Minibinder mutations against a tick reverse transcriptase zinc-binding domain-containing protein

Target, a reverse transcriptase zinc-binding domain-containing protein from Ixodidae (possibly one domain of it): MPVRPSVKSFFFQLHTNTLPVKTWLEERGISVPWSVNCSLCNKPETVEHAFIECWDAVFHWDILQRTLRKDLPITPYGIRFLPTLNEDTVPYDMFMLLSLHCLWKSRMDVRHMELNPRPVREYFIESLCYMKALYSLQEDEPPWMNVLNELVNLKRF

Starting minibinder, 79 residues: MKLSKEEKKEIIEEAYDELKDEMAEKQVEKGYYEDKEEFLEDRESFEAIRELLVKRSESGDKDYFFNQTKKFLKYQFIN

Co-folded model of the target and the binder:
């Protein structure tokens, strides 16, 4: 999967259950200065909460699935193993992975108390713009380029 | 305590009404809308969000739900 090294590193941690969500840190005796709860929902920040149950995640997955016109496996198994078939050559697994990484980055902005924490949508559009630019330099555009163009234009949410 | 779908809908609408001018200003600033009137007239997009939140969100009591809805709207549309 042609993604940046940081995305691969993130997914390795997610896949192996070593991603440092707040409940993981607490279980290892690492101090969590504010709370083990998600700052956005005030529920324990588990992997399931961060990527499936939180209002951020619910909102993002809804937009993605409606835009793609595809039901994605947004489940504990699905986010760890990306069991999508890339039908019509569309790399649904890549879009899920990018989404998961953007959810994590946005959450880290909040955890690190950034003055202007960026919402998932901004990170996601940025990631897609990077991919669009990369593939536009190639003579052999992927047949799913129209899907990428639709996703980059997620402006009205 | 569990809120009805109608109670959630009303609370989400109230939260939106409180924040909508600031949301409109930021969405125009970011280039997603041409002007504030375009944002405020786009009830279809807001109603889709409201229906999603009514269906998928856990409620708590009214004050909790109102504050969580405002926090969500600020995070997604103002930050």
């Amino acid at each position: 999967m042609p993604v940046r090294p940081s995305v691969k590193s993130f997914f390795f941690q997610l896949h192996t259950n070593t991603l440092p969500v707040k409940t993981w840190l607490e279980e290892r005796g690492i101090s969590v200065p504010w709370s083990v709860n998600c700052s956005l929902c005030n529920k324990p920040e588990t992997v399931e909460h961060a990527f499936i149950e939180c209002w951020d995640a619910v909102f993002h997955w809804d937009i993605l699935q409606r835009t793609l016109r595809k039901d994605l496996p947004i489940t504990p198994y699905g986010i760890r193993f990306l069991p999508t078939l890339n039908e019509d050559t569309v790399p649904y697994d890549m879009f899920m992975l990018l989404s998961l990484h953007c959810l994590w980055k946005s959450r880290m902005d909040v955890r690190h108390m950034e003055l202007n924490p960026r919402p998932v949508r901004e990170y996601f559009i940025e990631s897609l713009c990077y991919m669009k630019a990369l593939y536009s330099l190639q003579e052999d555009e992927p047949p799913w380029m129209n899907v990428l163009n639709e996703l980059v234009n997620l402006k009205r949410f | 305590m569990k809120l009805s779908k109608e109670e959630k809908k009303e609370i989400i609408e109230e939260a939106y009404d409180e924040l909508k001018d600031e949301m409109a200003e930021k969405q125009v600033e970011k280039g997603y809308y041409e002007d504030k009137e375009e944002f405020l007239e786009d009830r279809e997009s807001f109603e889709a969000i409201r229906e999603l939140l009514v269906k998928r969100s856990e409620s708590g009591d009214k004050d909790y739900f109102f504050n969580q809805t405002k926090k969500f709207l600020k995070y997604q549309f103002i930050n």

The site centres on target Trp55, Val58 and Phe59, which binder helices 3 and 4 cover. It extends to the target's Ser39 to Lys43 loop and to its Arg121, Glu122, Arg156 and Phe157. All structures and outcomes here come from a prediction model, not from an experiment.

Each variant is made from, and compared with, the best design so far, called the parent. Residues belong to the binder unless marked as the target's.

1. A48I+D63K is predicted to be helpful and becomes the parent. Ala48 in helix 3 has no steady contact, whereas the longer isoleucine reaches target Arg66 and Phe157. Position 63 stays off the interface with either charge. The added nonpolar packing is the likelier cause, though the mutations are not tested apart.

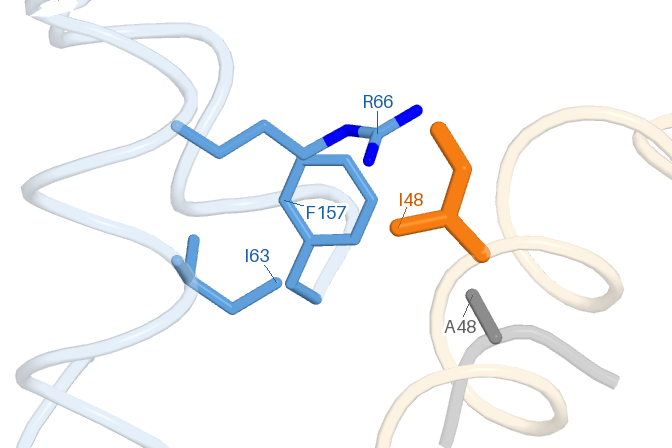
A48I with target Ile63, Arg66 and Phe157, showing the old side chain in gray, the new one in orange and target residues in blue. Each close-up shows one of several predicted models, with close polar atoms joined by dashes; only those that persist from model to model count as bonds in the text.

2. D42N+E44Y scores below the parent. Neutralising loop residue Asp42 removes its salt bridge to target Arg156, while Tyr44, replacing a glutamate with no steady partner, only grazes target Arg66. A charge pair seems to be given up for little in return.

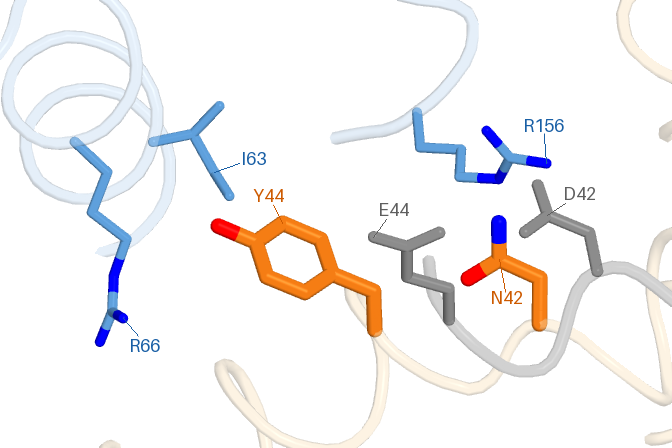
D42N+E44Y near target Ile63, Arg66 and Arg156.

3. With F72L+Q76T, computed binding goes down sharply, and the model can no longer place the binder with confidence. In the parent, Phe72 lies against target Trp55 and Phe59, and Gln76 hydrogen bonds to target Arg121 and Phe157. Shortening both side chains probably undermines the grip of helix 4, but their shares are unknown.

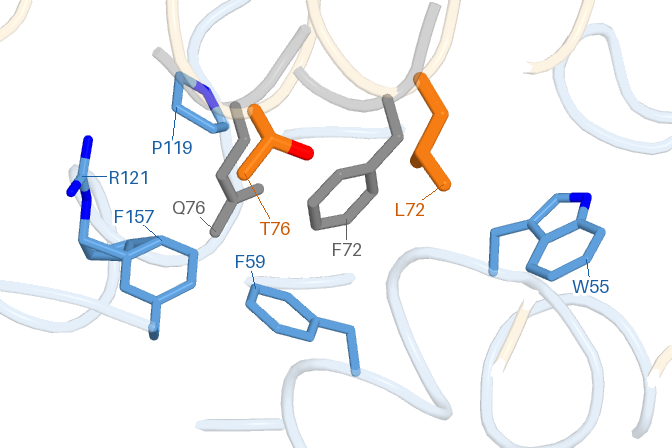
F72L+Q76T with target Trp55, Phe59, Pro119, Arg121 and Phe157.

4. D42N+L52I scores above the parent, and both mutations are carried forward. In helix 3, Leu52 touches target Phe59, Asp62 and Ile63; Ile52 shifts to the hydrophobic cluster of target Trp55, Val58 and Phe59. Asn42 again gives up the salt bridge to target Arg156. A better fit of the branched isoleucine plausibly outweighs that loss, although neither mutation is tried alone.

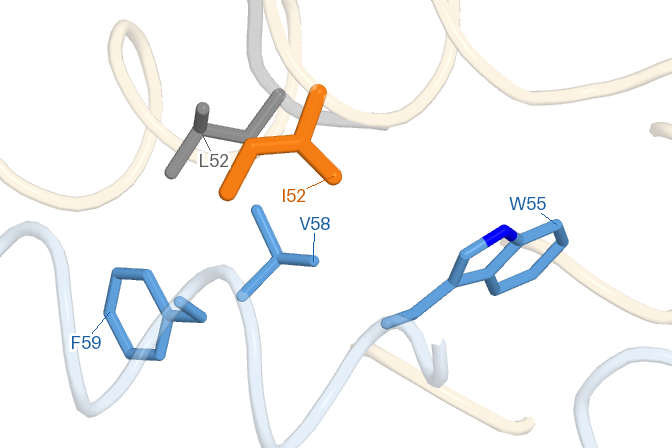
L52I against target Trp55, Val58 and Phe59, with the old binder laid onto the new pose.

5. S57G is predicted to be very harmful. Serine and glycine alike only brush target Trp55 from the loop after helix 3, so local contacts do not explain the result. Glycine may loosen the link between the two interface helices; farther away, Ser45 and Asn79 lose contacts.

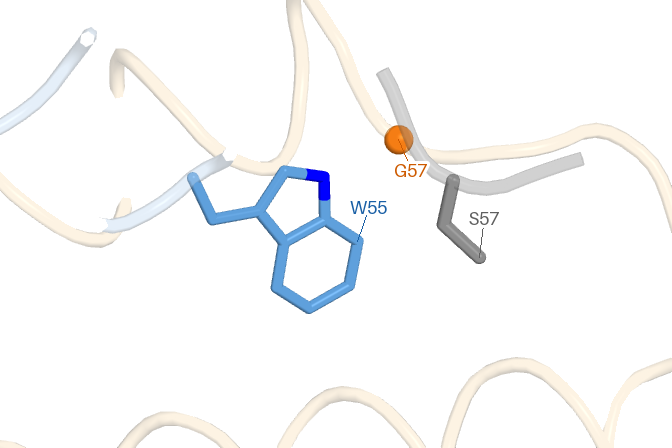
S57G beside target Trp55.

6. E51L+I52M is much less likely to bind, by the model. Position 51 has no steady contact in either form. Met52 keeps target Val58 but lets go of target Trp55 and Phe59, suggesting that a long, flexible chain fills this aromatic patch less well than compact isoleucine.

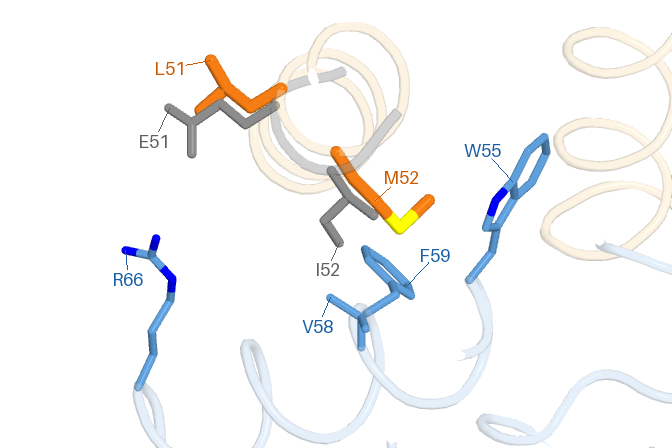
E51L+I52M with target Trp55, Val58, Phe59 and Arg66.

7. Y33F+E38S scores far below the parent. Phe33 still rests on target Arg156 but lacks the tyrosine hydroxyl, and the hydrogen bond to that residue's backbone disappears. Ser38 in helix 2 cannot replace the glutamate's salt bridge to the same arginine. With Asp42 already gone, this likely leaves the target's charged tail short of polar partners.

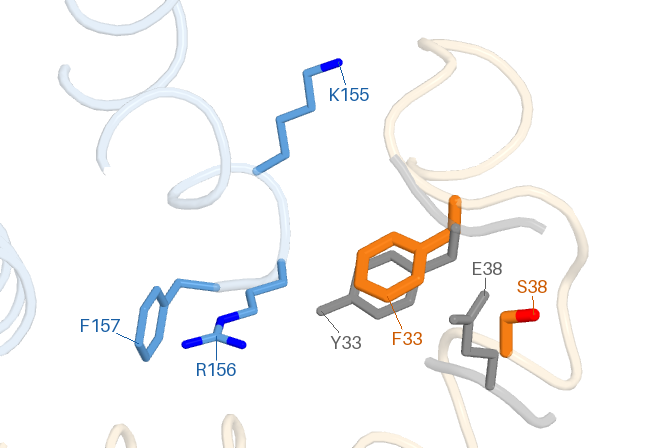
Y33F+E38S with target Lys155, Arg156 and Phe157.

8. K71H+F77I sends computed binding steeply down. Lys71 in helix 4 hydrogen bonds to the backbone of target Ser39, whereas the shorter histidine leans on target Leu40 instead. Ile77 loses the contact that the Phe77 ring makes with target Phe157. Either loss could account for the drop.

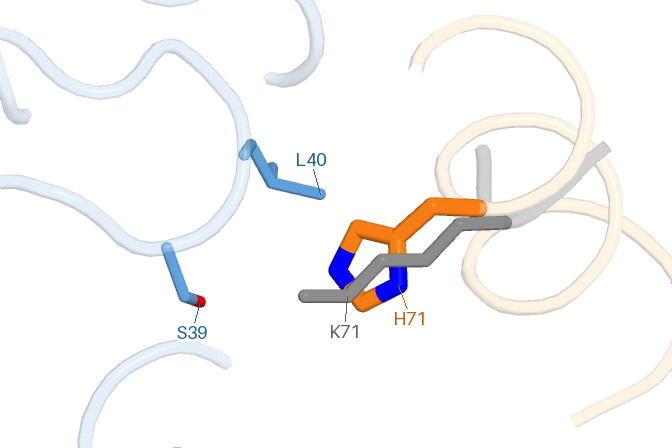
K71H beside target Ser39 and Leu40.

9. I48H is predicted to be strongly harmful. Ile48 spans target Phe59, Asp62 and Arg66. Histidine hydrogen bonds to the arginine and touches target Phe157, but leaves the other two. The new polar contact appears to be a poor trade for aliphatic cover over target Phe59.

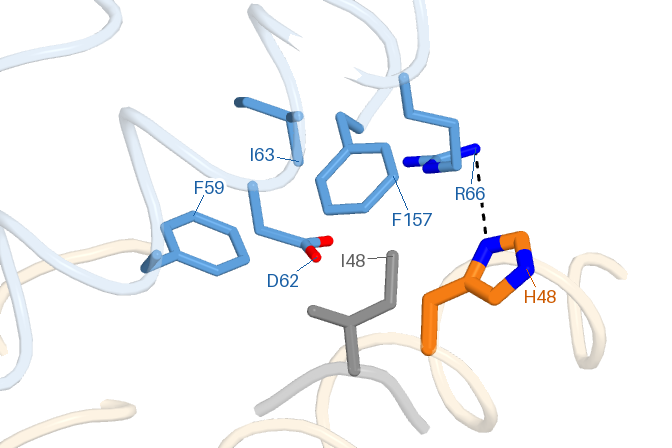
I48H among target Phe59, Asp62, Ile63, Arg66 and Phe157.

10. Computed binding goes down with K30I+I48Y. Ile30 in helix 1 still touches target Glu122 but cannot form the lysine's salt bridge. Tyr48 hydrogen bonds to target Asp62 and meets target Ile63, Arg66 and Phe157, yet, like histidine, it leaves target Phe59. The lost charge pair, the bulky ring or both may be responsible.

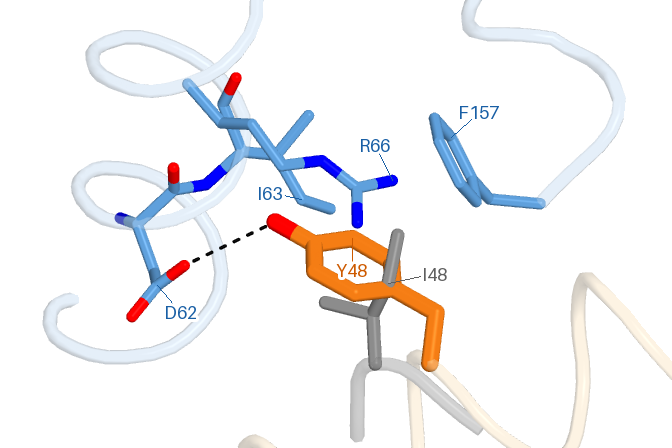
I48Y with target Asp62, Ile63, Arg66 and Phe157, the old binder laid onto the new pose.

11. Y33D+Q68Y is far less likely to bind, by the model, which finds no reliable arrangement for the complex. In the parent, Tyr33 holds target Arg156, while Gln68 hydrogen bonds to the backbone of target Ser39 and Leu40 and lies against target Trp55. Aspartate removes a ring from the first spot, and tyrosine is probably too large to stand in for the amide at the second.

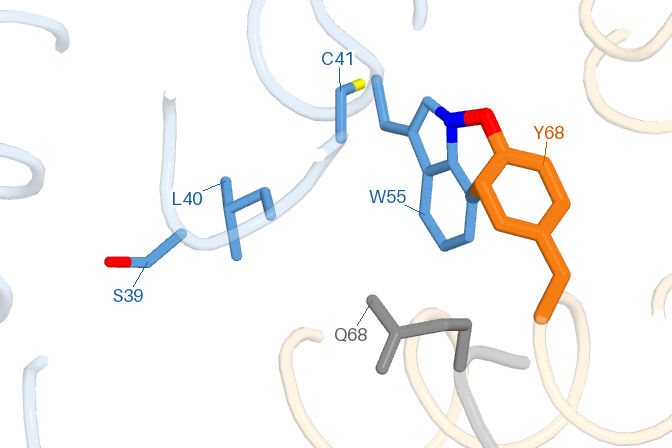
Q68Y with target Ser39, Leu40, Cys41 and Trp55.

12. L53V raises computed binding and gives the new parent. Both leucine and valine sit against target Trp55, and the only added contact is between Ile48 and target Phe157. The smaller side chain may let helix 3 settle more snugly, though the contacts offer little explanation.

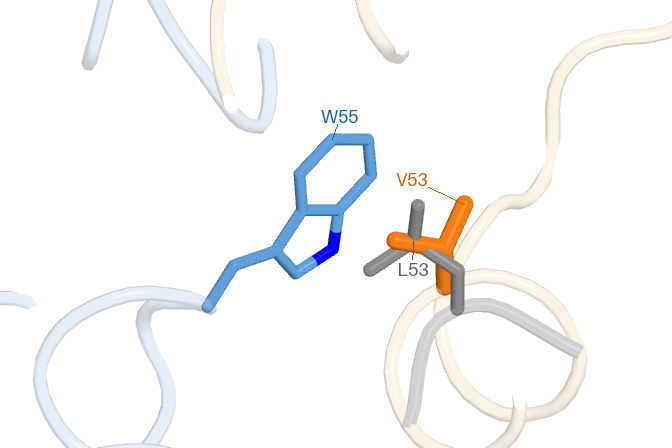
L53V against target Trp55.

13. R56V+E58D scores far below this parent. Val56 retains the packing against target Trp55 and Val58 but loses the arginine's hydrogen bond to the backbone of target Glu53. Asp58 keeps the salt bridge to target Lys43 on a shorter chain. Ile48 also comes off target Phe59 and Asp62, so the pair may shift helix 3.

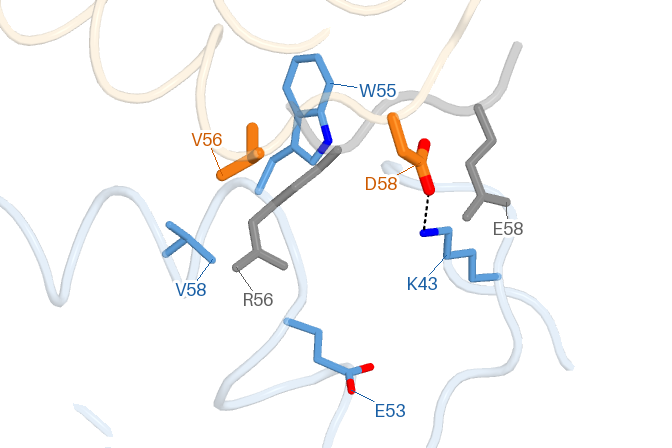
R56V+E58D with target Lys43, Glu53, Trp55 and Val58.

14. E44L is predicted to be harmless, scoring about level with the parent, and is not kept. Glutamate and leucine both lie against target Phe157 from the start of helix 3. That contact apparently needs no charge and gains nothing from a more hydrophobic side chain.

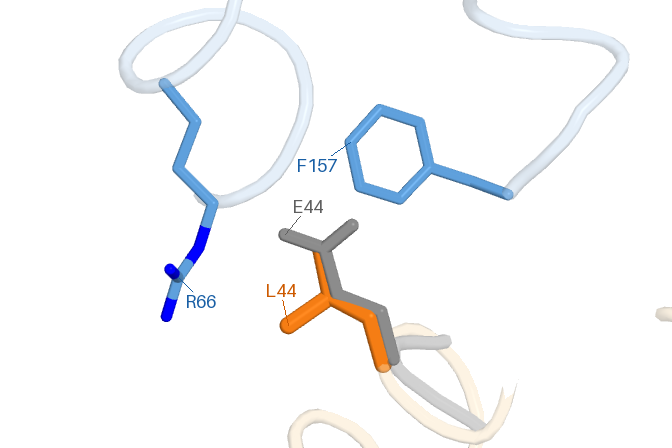
E44L near target Arg66 and Phe157.

15. For E44L+F77A, computed binding falls a long way. Ala77 still touches target Phe157 but offers much less surface than a ring. Positions 44 and 48 lose hold of that target residue, which now meets Met23 and Gln27. Since E44L alone makes little difference, removing the Phe77 ring is the probable cause.

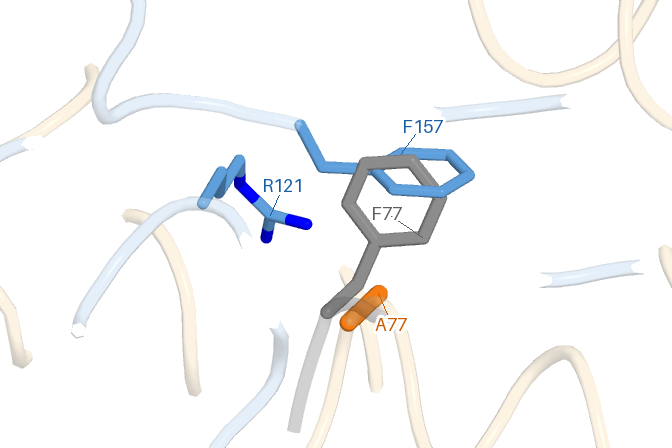
F77A with target Arg121 and Phe157.

16. I49T+Q76M is predicted to be highly harmful. Both positions stay on target Phe59, but threonine brings a hydroxyl to a hydrophobic surface, and Met76 lacks the backbone hydrogen bond that Gln76 makes with target Arg121. Either change might be costly, as might the withdrawal of Ile48 from target Phe59 and Asp62.

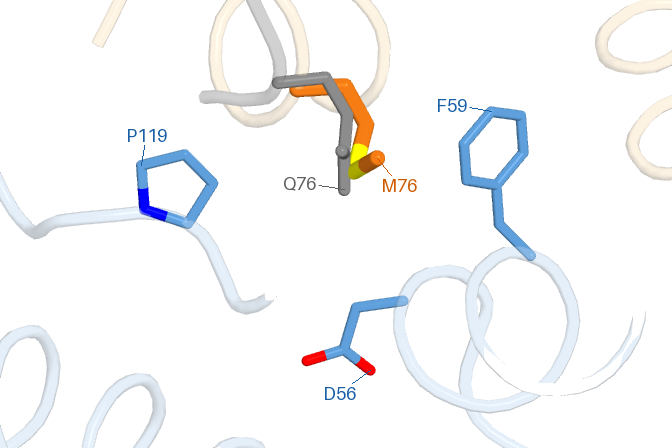
Q76M with target Asp56, Phe59 and Pro119.

17. N42L+I48V scores much lower than the parent. Leu42 drops the asparagine's faint contact with target Arg156. Val48, one carbon smaller than isoleucine, keeps target Phe59, Asp62 and Arg66 but no longer reaches target Phe157. Thinner packing and an unpartnered hydrophobic residue in a loop are both plausible costs.

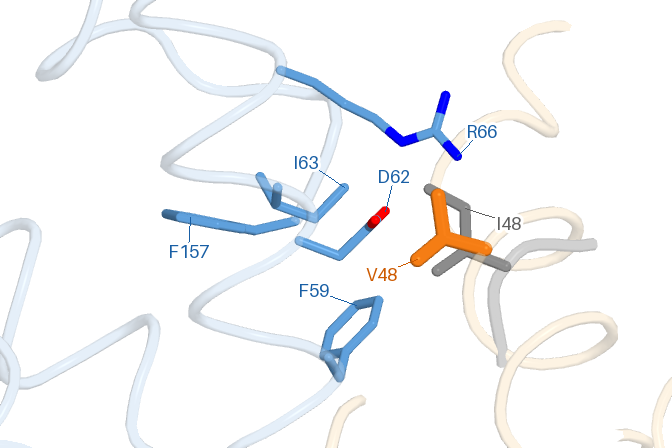
I48V among target Phe59, Asp62, Ile63, Arg66 and Phe157.

18. S45G+I49L is less likely to bind, by the model. Ser45 rests on target Phe157, which glycine merely skims, and glycine also tends to weaken a helix. Leu49 keeps target Phe59 and adds target Trp55, but Val53 loses that tryptophan, so the packing seems redistributed rather than improved.

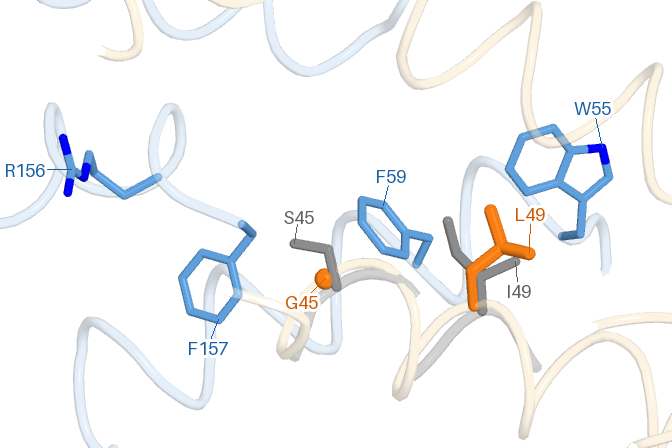
S45G+I49L with target Trp55, Phe59, Arg156 and Phe157.

19. I49L+I52Y brings a large fall in computed binding. Leu49 stays on target Phe59, as isoleucine does. Tyr52 lies on target Val58 and Asp62, abandoning target Trp55 and Phe59 just as methionine does. The ring is probably too bulky for the space that Ile52 fills, though I49L may contribute.

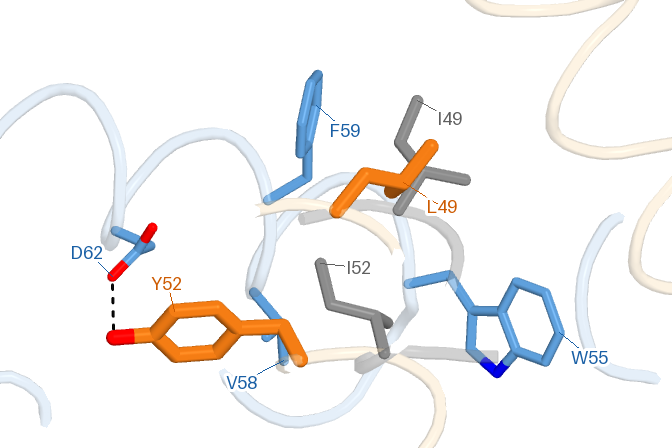
I49L+I52Y with target Trp55, Val58, Phe59 and Asp62.

The best design is variant 12, which carries D42N+A48I+L52I+L53V+D63K. It scores far above the starting design, and its interface is predicted with confidence.

Final sequence: MKLSKEEKKEIIEEAYDELKDEMAEKQVEKGYYEDKEEFLENRESFEIIREIVVKRSESGDKKYFFNQTKKFLKYQFIN

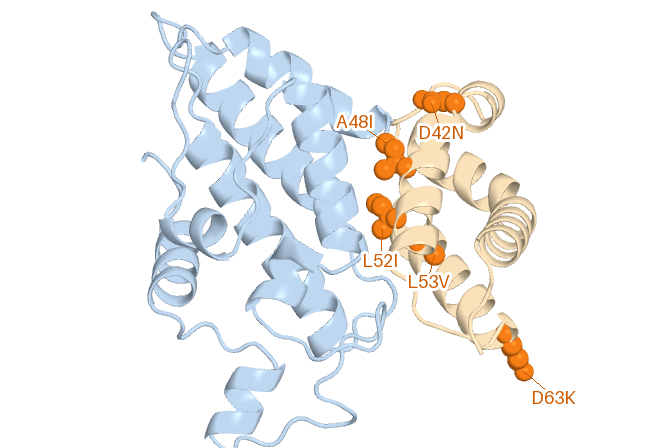
The whole final complex, with the target in pale blue, the binder in pale orange and side chains that differ from the start as orange spheres.

Against this target, the predictions favor compact, branched aliphatic side chains along binder helix 3. Ile48 and Ile49 cover target Phe59, Ile52 spans target Trp55, Val58 and Phe59, and Val53 meets target Trp55. On helix 4 they favor keeping the aromatic rings of Phe72, against target Trp55, and Phe77, against target Phe157.

Around this core, the model prefers the existing polar partners: Tyr33 and Glu38 near target Arg156, Lys30 for target Glu122, Arg56 for the backbone of target Glu53, Gln68 and Lys71 for the target's Ser39 loop, and Gln76 for target Arg121. These positions, like Phe72 and Ile49, are only mutated in pairs, so their individual weights are uncertain. Position 44 accepts either glutamate or leucine.

The predictions argue against histidine at 48 and glycine at 57. With less certainty, they also disfavor tyrosine or valine at 48, methionine or tyrosine at 52, glycine at 45, and smaller side chains at 72 and 77. New contacts at the rim do not appear to make up for uncovering target Trp55 and Phe59.